Fitting a minibinder to the S1 domain of exoribonuclease 2

The starting design is a four-helix, 82-residue minibinder that rests mainly its first helix and two loops against the S1 motif domain of exoribonuclease 2 from Buchnera aphidicola subsp. Baizongia pistaciae. All structures and outcomes here are computed predictions, untested by experiment.

Target sequence: KNSFNAEIIDVFRSGIRVRSLKNGANIFIPSSFLHNIRNELLCHQDQGIVYINDKKMYSVSDIIQVKLINIRTQTRNLIGKPV

Starting design: GYSERLIKRVVDSFLRLLSQGYYFRDIRRKLKRKFRGISDEDVDKIADLLADLAQAALDADEFDEEMVEKIERKVVDKFANN

A model of the two together, with the target as the first chain:
Amino acid sequence: KNSFNAEIIDVFRSGIRVRSLKNGANIFIPSSFLHNIRNELLCHQDQGIVYINDKKMYSVSDIIQVKLINIRTQTRNLIGKPV
Amino acid sequence: GYSERLIKRVVDSFLRLLSQGYYFRDIRRKLKRKFRGISDEDVDKIADLLADLAQAALDADEFDEEMVEKIERKVVDKFANN
Repeated sequence: KNSFNAEIIDVFRSGIRVRSLKNGANIFIPSSFLHNIRNELLCHQDQGIVYINDKKMYSVSDIIQVKLINIRTQTRNLIGKPV
Repeated sequence: GYSERLIKRVVDSFLRLLSQGYYFRDIRRKLKRKFRGISDEDVDKIADLLADLAQAALDADEFDEEMVEKIERKVVDKFANN
């Protein structure tokens, strides 16, 4: 519905940063929204790869479909999740 | 029980930590350290309810502003004195 394509530009231990292909906006996707079991997720910052159960699931430069999450507006950061 | 304002602060802190990438277990620990006016047992109960509601909202792809208000009201209704 309100989803759009975005390019993964960074991987951090806390999640990934993506850039909307629609309007260029930077969006953060928290690691807990990538996978709900912490011990199964590895956000490898140096490789730019997110692993789930030792399988490469997301990499810098990948295009993924993202939906914005509206968590209270105390921060100005856009937050999203993959579709 | 606890004041409505205090419970709302707990909910706000939970959601902020969630948006920062913390998992529920880590959020629970951080909330206990931050809200010393709430017993550890009650923080655990509040965090467990918030985790259940937040996970359900994420699973249903319904985590929007309206859902956040519903989550807050449910937690306030259960744990606040007023």

Binder residues L15, L18, S19, L58 and F63 cover a hydrophobic patch formed by target F33, I69, I71 and I79. Around it, acidic binder side chains pair with target R38, K67, R72 and K81. Each candidate makes replacements in the best binder so far, the incumbent.

Binder Q55 grazes target N36, and D61 forms salt bridges with target K67 and K81. Is it true that Q55A+D61R changes binding very little? No, predicted binding deteriorates, and no reliable pose emerges. An arginine facing two lysines plausibly repels them, though Q55A may contribute.

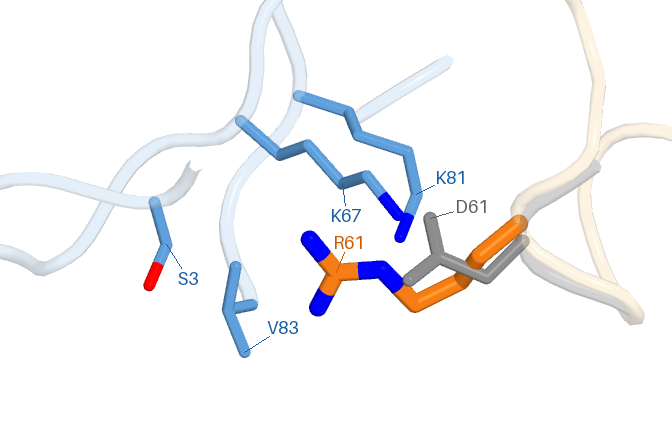
D61R overlaid on the earlier pose near target K67 and K81, with the old side chain gray, the new one orange and target residues blue. Throughout, dashed lines are the polar contacts of just the one model drawn; a bond that most other predictions lack is treated as absent in the text.

The backbone of binder G21 hydrogen-bonds to target S31, L58 lies against target F33, and D61 pairs with the lysines. Is G21R+L58R+D61E favourable or unfavourable? Unfavourable in the prediction, with no clear placement. D61E preserves the charge, so suspicion falls on the two bulky arginines.

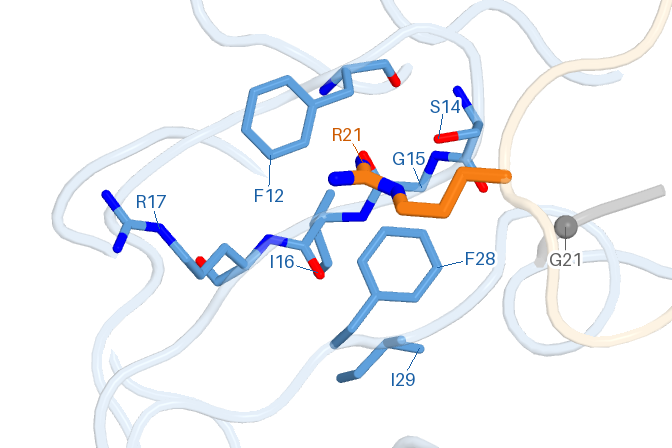
G21R overlaid on the earlier pose near target S14, R17 and F28.

Binder R16, on the first helix, just reaches target Q74. Is R16I predicted to bind more strongly? No, it appears comparable. Isoleucine sits more snugly against Q74, but this contact seems to matter little, and the starting design stays.

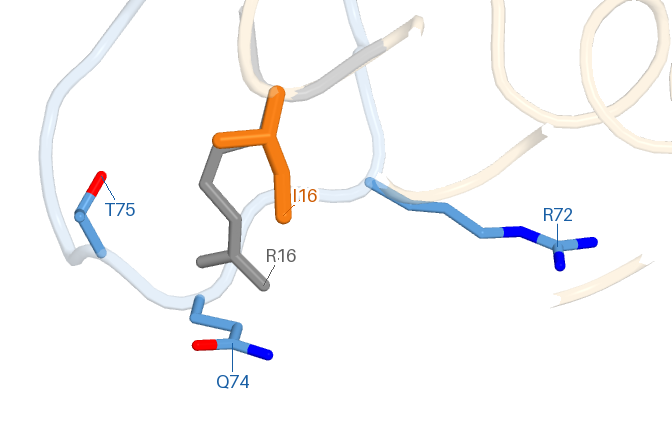
R16I beside target R72, Q74 and T75.

Binder G21 and L58 meet target S31 and F33, while D26 pairs with target R38. Does G21I+D26E+L58R leave binding much as it is? No, modelled binding worsens, and the pose is uncertain. Crowding the glycine's loop or putting a charge against F33 could each be responsible.

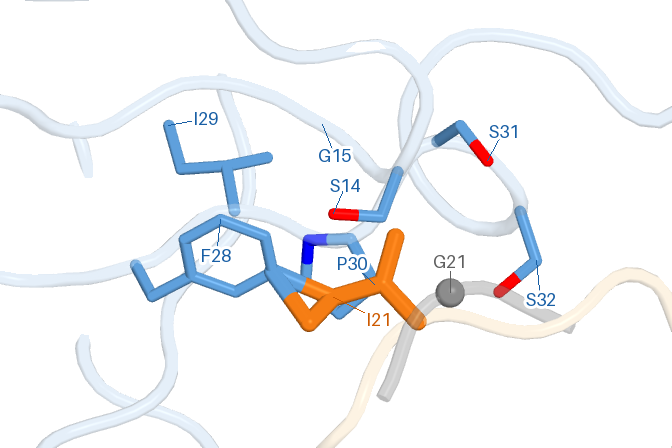
G21I near target F28, P30 and S31.

Binder S19, on the first helix, touches target I71 and I79. Does S19I help or hurt? It is predicted to help, and becomes the incumbent. I19 contacts target T73 and I79, probably filling space that serine leaves open. Binder F63 gains contact with target F33, while E65 takes over its backbone hydrogen bond to target N70 and adds one to target R72.

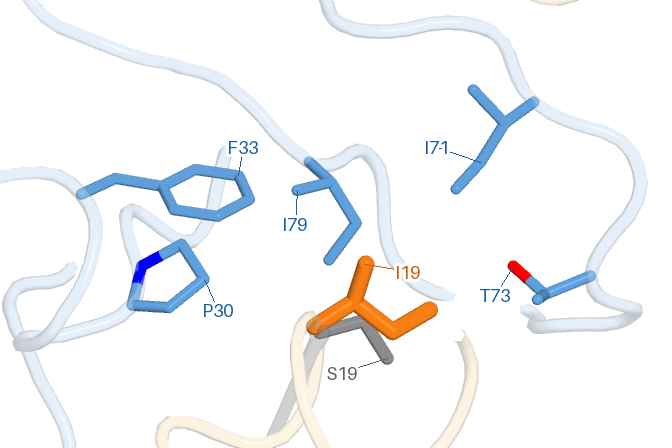
S19I among target F33, I71, T73 and I79.

Binder R16 now brushes target T73. Is R16E expected to bind more tightly? No, it looks similar and is set aside. Glutamate touches target T73 and Q74 and hydrogen-bonds to the latter's backbone. With positive, negative and nonpolar residues faring alike, this position seems permissive.

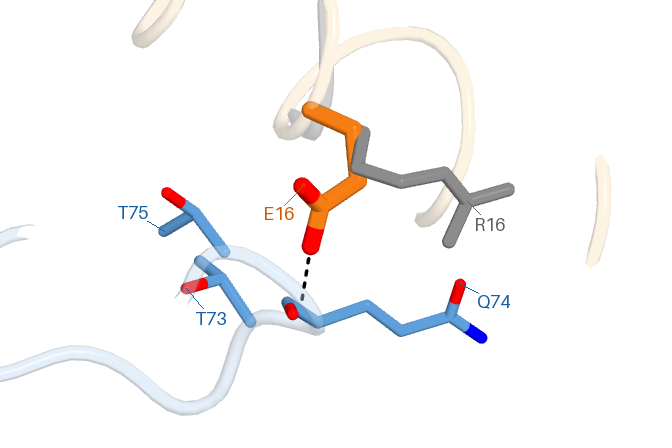
R16E beside target T73, Q74 and T75.

Binder I19 rests on target T73 and I79, and Q20 skims target S14 and F28. Is it true that I19Q+Q20M makes little difference? True, by prediction, so the incumbent stays. M20 remains marginal, while Q19 touches target F33, I71 and I79 and hydrogen-bonds to the I71 backbone. That may offset packing lost at binder L58, D61 and F63.

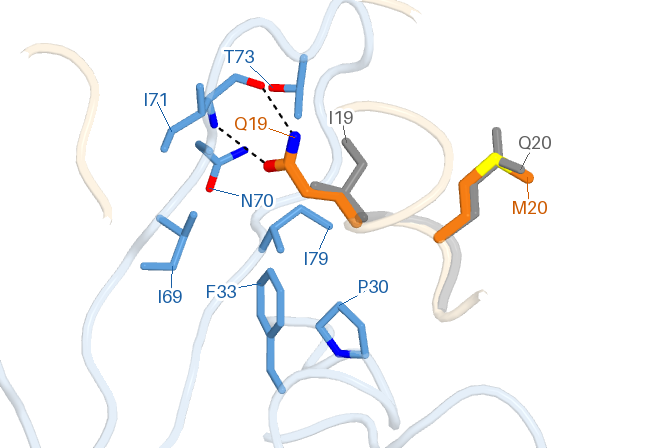
I19Q+Q20M with target F33, I71 and I79.

Is I19H, at that same contact with target T73 and I79, favourable or unfavourable? Strongly unfavourable in the model, leaving no dependable pose. A rigid, polar ring may not fit a space that accepts isoleucine or flexible glutamine.

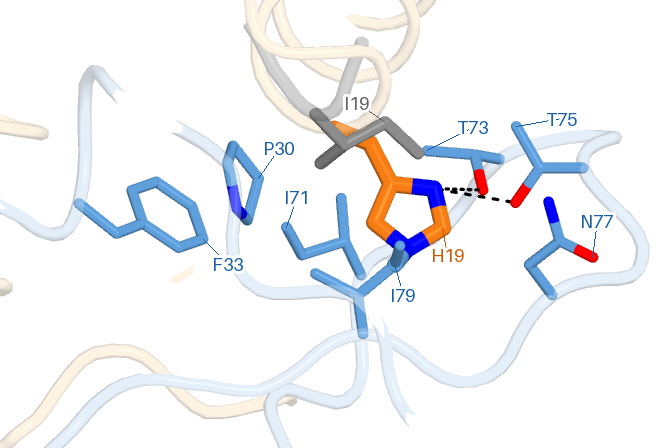
I19H among target F33, I71, T73 and I79.

Binder F24, on the second helix, and D52 and A54, on the third, make no lasting target contact. Is F24L+D52E+A54V predicted to bind more strongly? Yes, much more strongly, and it becomes the incumbent. The new residues make no lasting contact either. Small shifts elsewhere, such as binder R16 settling against target T73, do not explain so large a gain.

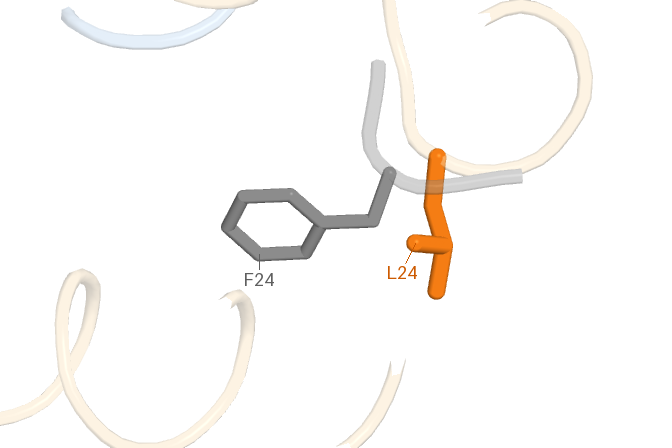
F24L, with no target residue close enough to draw.

Binder I19 now leans on target I79, with Q20 still skimming target S14 and F28. Does I19M+Q20W leave binding nearly unchanged? No, computed binding weakens. M19 reaches target I71, T73 and I79, W20 hardly engages, and binder R16 loses T73. Wider contact need not mean a better fit, though either replacement could be at fault.

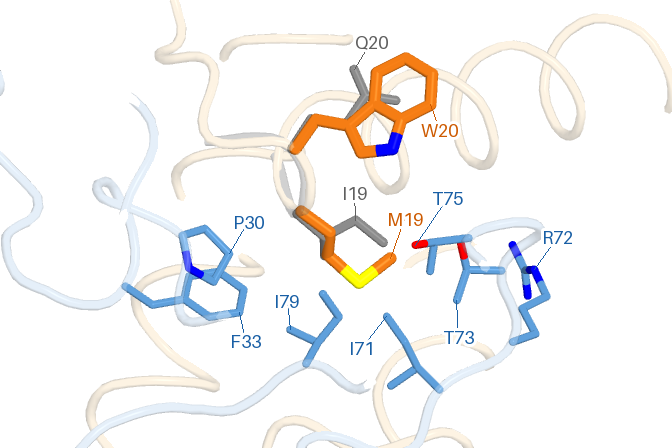
I19M+Q20W with target I71, T73 and I79.

Binder D12 pairs with target R72, and D61 holds target K67 and K81. Is D12S+D61F helpful or harmful? Very harmful to predicted binding, with no trustworthy pose. Removing two acids that face basic residues is the likely cause, but their shares cannot be separated.

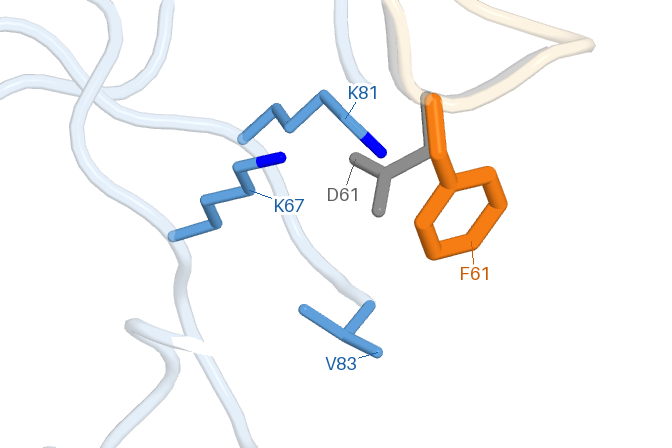
D61F overlaid on the earlier pose near target K67, K81 and V83.

From its loop, binder F63 spans target F33, I69 and I71. Is F63I expected to strengthen binding? No, it appears to weaken it greatly. Isoleucine keeps only I69, and binder E65 loses its hydrogen bond and packing with target R72. The broad aromatic ring seems necessary to cover this patch.

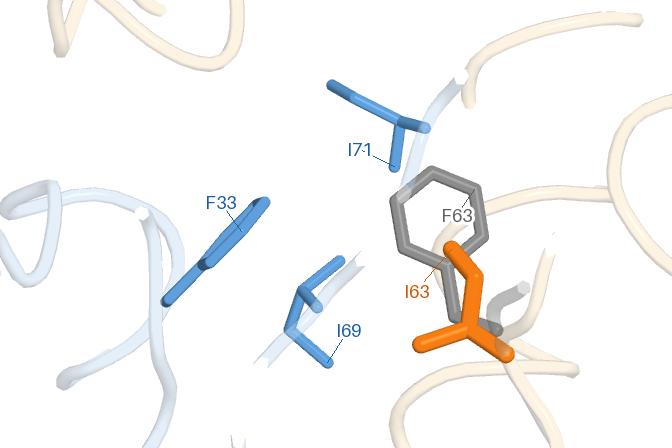
F63I facing target F33, I69 and I71.

Binder L18 presses on target F33, and Q55 on target N36. Is it true that L18N+Q55S has little effect? False; predicted binding falls sharply. N18 keeps a backbone hydrogen bond to target S32 but loses F33, and S55 scarcely reaches N36. Both losses of packing may count.

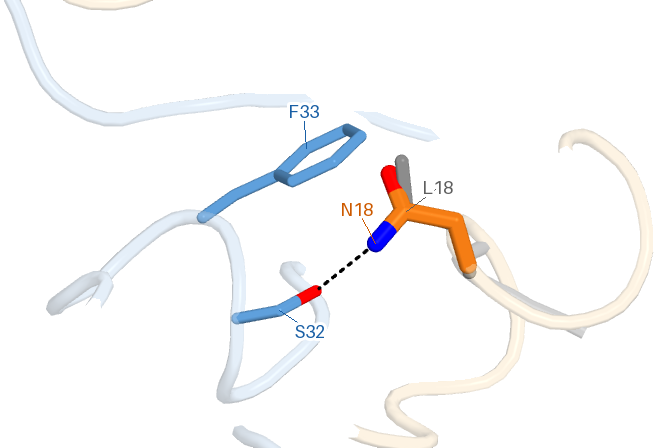
L18N beside target S32 and F33.

Binder L58 meets target F33 from the third helix. Is L58W favourable or unfavourable? Highly unfavourable in the model, which finds no convincing pose. Tryptophan is also hydrophobic, so its bulk is the likelier problem.

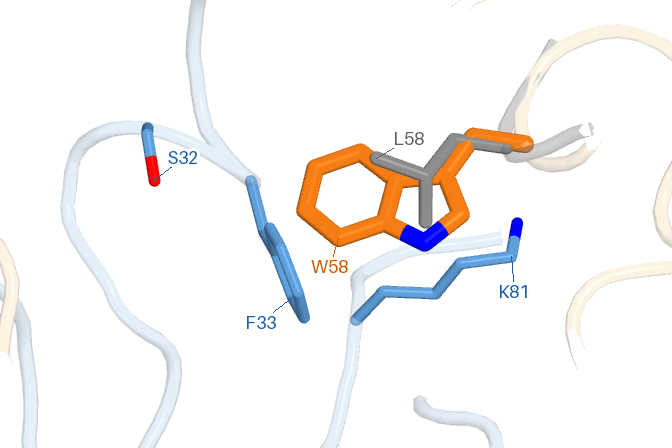
L58W overlaid on the earlier pose near target S32, F33 and K81.

Binder I19 touches target I79, while E52 and V54 lack steady partners on the target. Is I19S+E52D+V54A predicted to bind more strongly? No, far more weakly. Serine still reaches I79, but binder F63 loses target F33, and D61 its salt bridge to target K67. The smaller residues at 19 and 54 may support the surrounding interface less well.

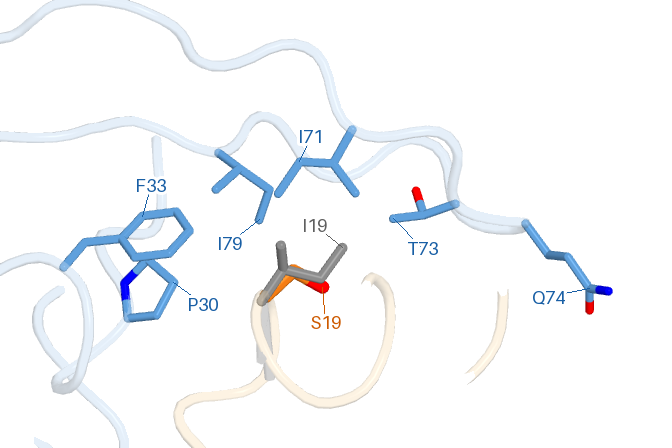
I19S among target F33, I71, T73 and I79.

Binder Y23 lies along target S31, S32, N36 and R38, hydrogen-bonding to the nearby target backbone, while E52 has no steady contact. Does Y23S+E52D help or hurt? It helps predicted binding and becomes the incumbent. S23 hydrogen-bonds to target E40, and D52 replaces binder D26 as the partner of target R38. Binder R25 trades its unfavourable closeness to R38 for a salt bridge with E40, and L18 gains target I37. Better charge pairing may outweigh the tyrosine's lost contacts.

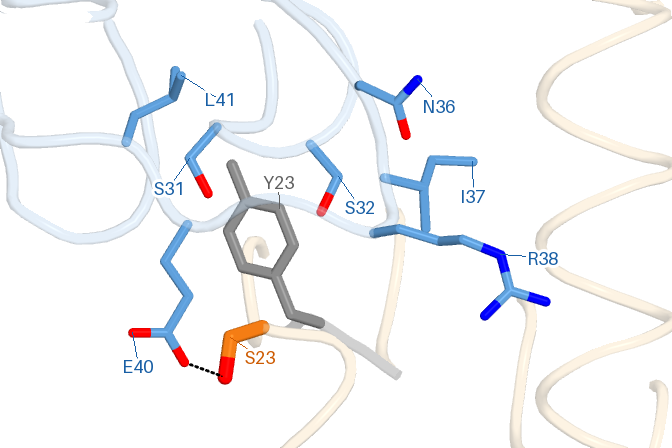
Y23S near target S31, N36, R38 and E40.

Binder L24 now touches target R38, while E69, on the fourth helix, has no regular target contact. Is it true that L24F+E69Q changes little? False; modelled binding improves, and both replacements are kept. F24 covers target I37 as well as R38, whereas Q69 only grazes target R72. The ring's reach may explain the gain, though neither replacement is tried alone.

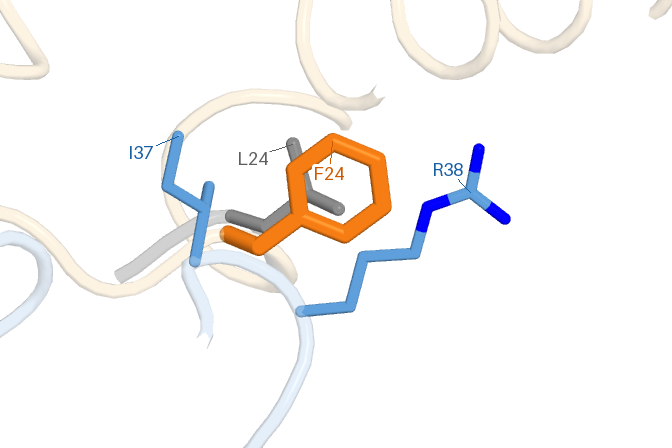
L24F beside target I37 and R38.

Binder A51, on the third helix, sits just within reach of target I37 and R38. Is A51L predicted to bind more strongly? No, much more weakly, without a settled pose. Leucine probably overfills a tight gap against this target loop.

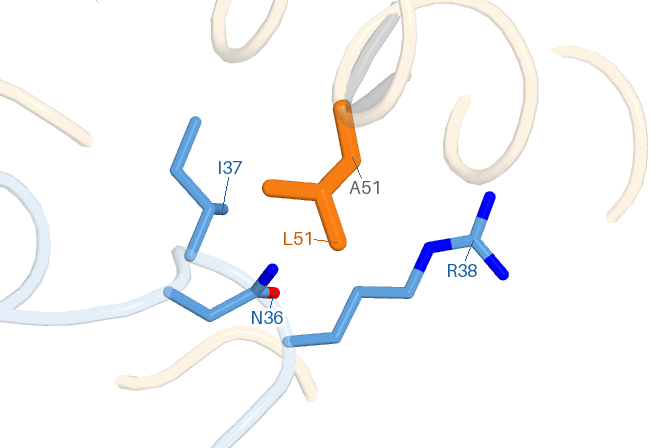
A51L overlaid on the earlier pose near target N36, I37 and R38.

The best design carries S19I+Y23S+A54V+E69Q, with positions 24 and 52 back at their original residues. It is predicted to bind far better than the start, through a confidently modelled interface.

Final design: GYSERLIKRVVDSFLRLLIQGYSFRDIRRKLKRKFRGISDEDVDKIADLLADLVQAALDADEFDEEMVQKIERKVVDKFANN

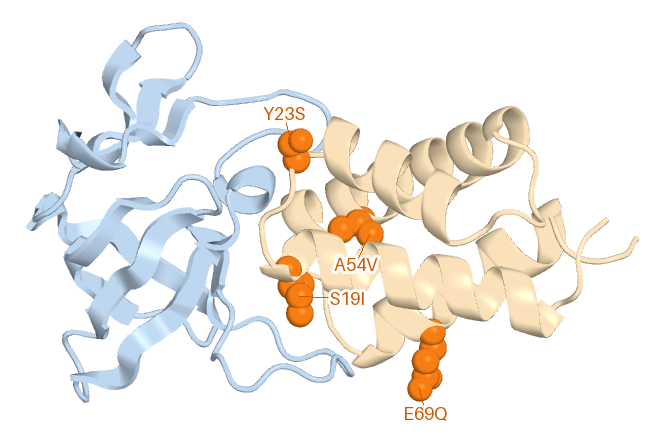
The final complex, with the target pale blue, the binder pale orange and side chains that differ from the start as orange spheres.

The predictions favour a closely fitted hydrophobic centre: binder L18 and L58 on target F33, and aromatic F63 across target F33, I69 and I71. Binder position 19 suits a medium-sized side chain, with isoleucine beating serine and glutamine apparently tolerated. Binder F24, V54 and Q55 extend the packing to target I37, though their individual contributions are not isolated.

Around that centre, they favour complementary charges: binder D61 for target K67 and K81, D48 and D52 for target R38, E65 and E72 for target R72, and R25 for target E40. On the binder, they argue against histidine at 19, extra bulk at 51 or 58, and losing the ring at 63. Less certainly, since these changes come in combinations, they also discourage replacing G21, making position 18 polar or removing the acid at 61.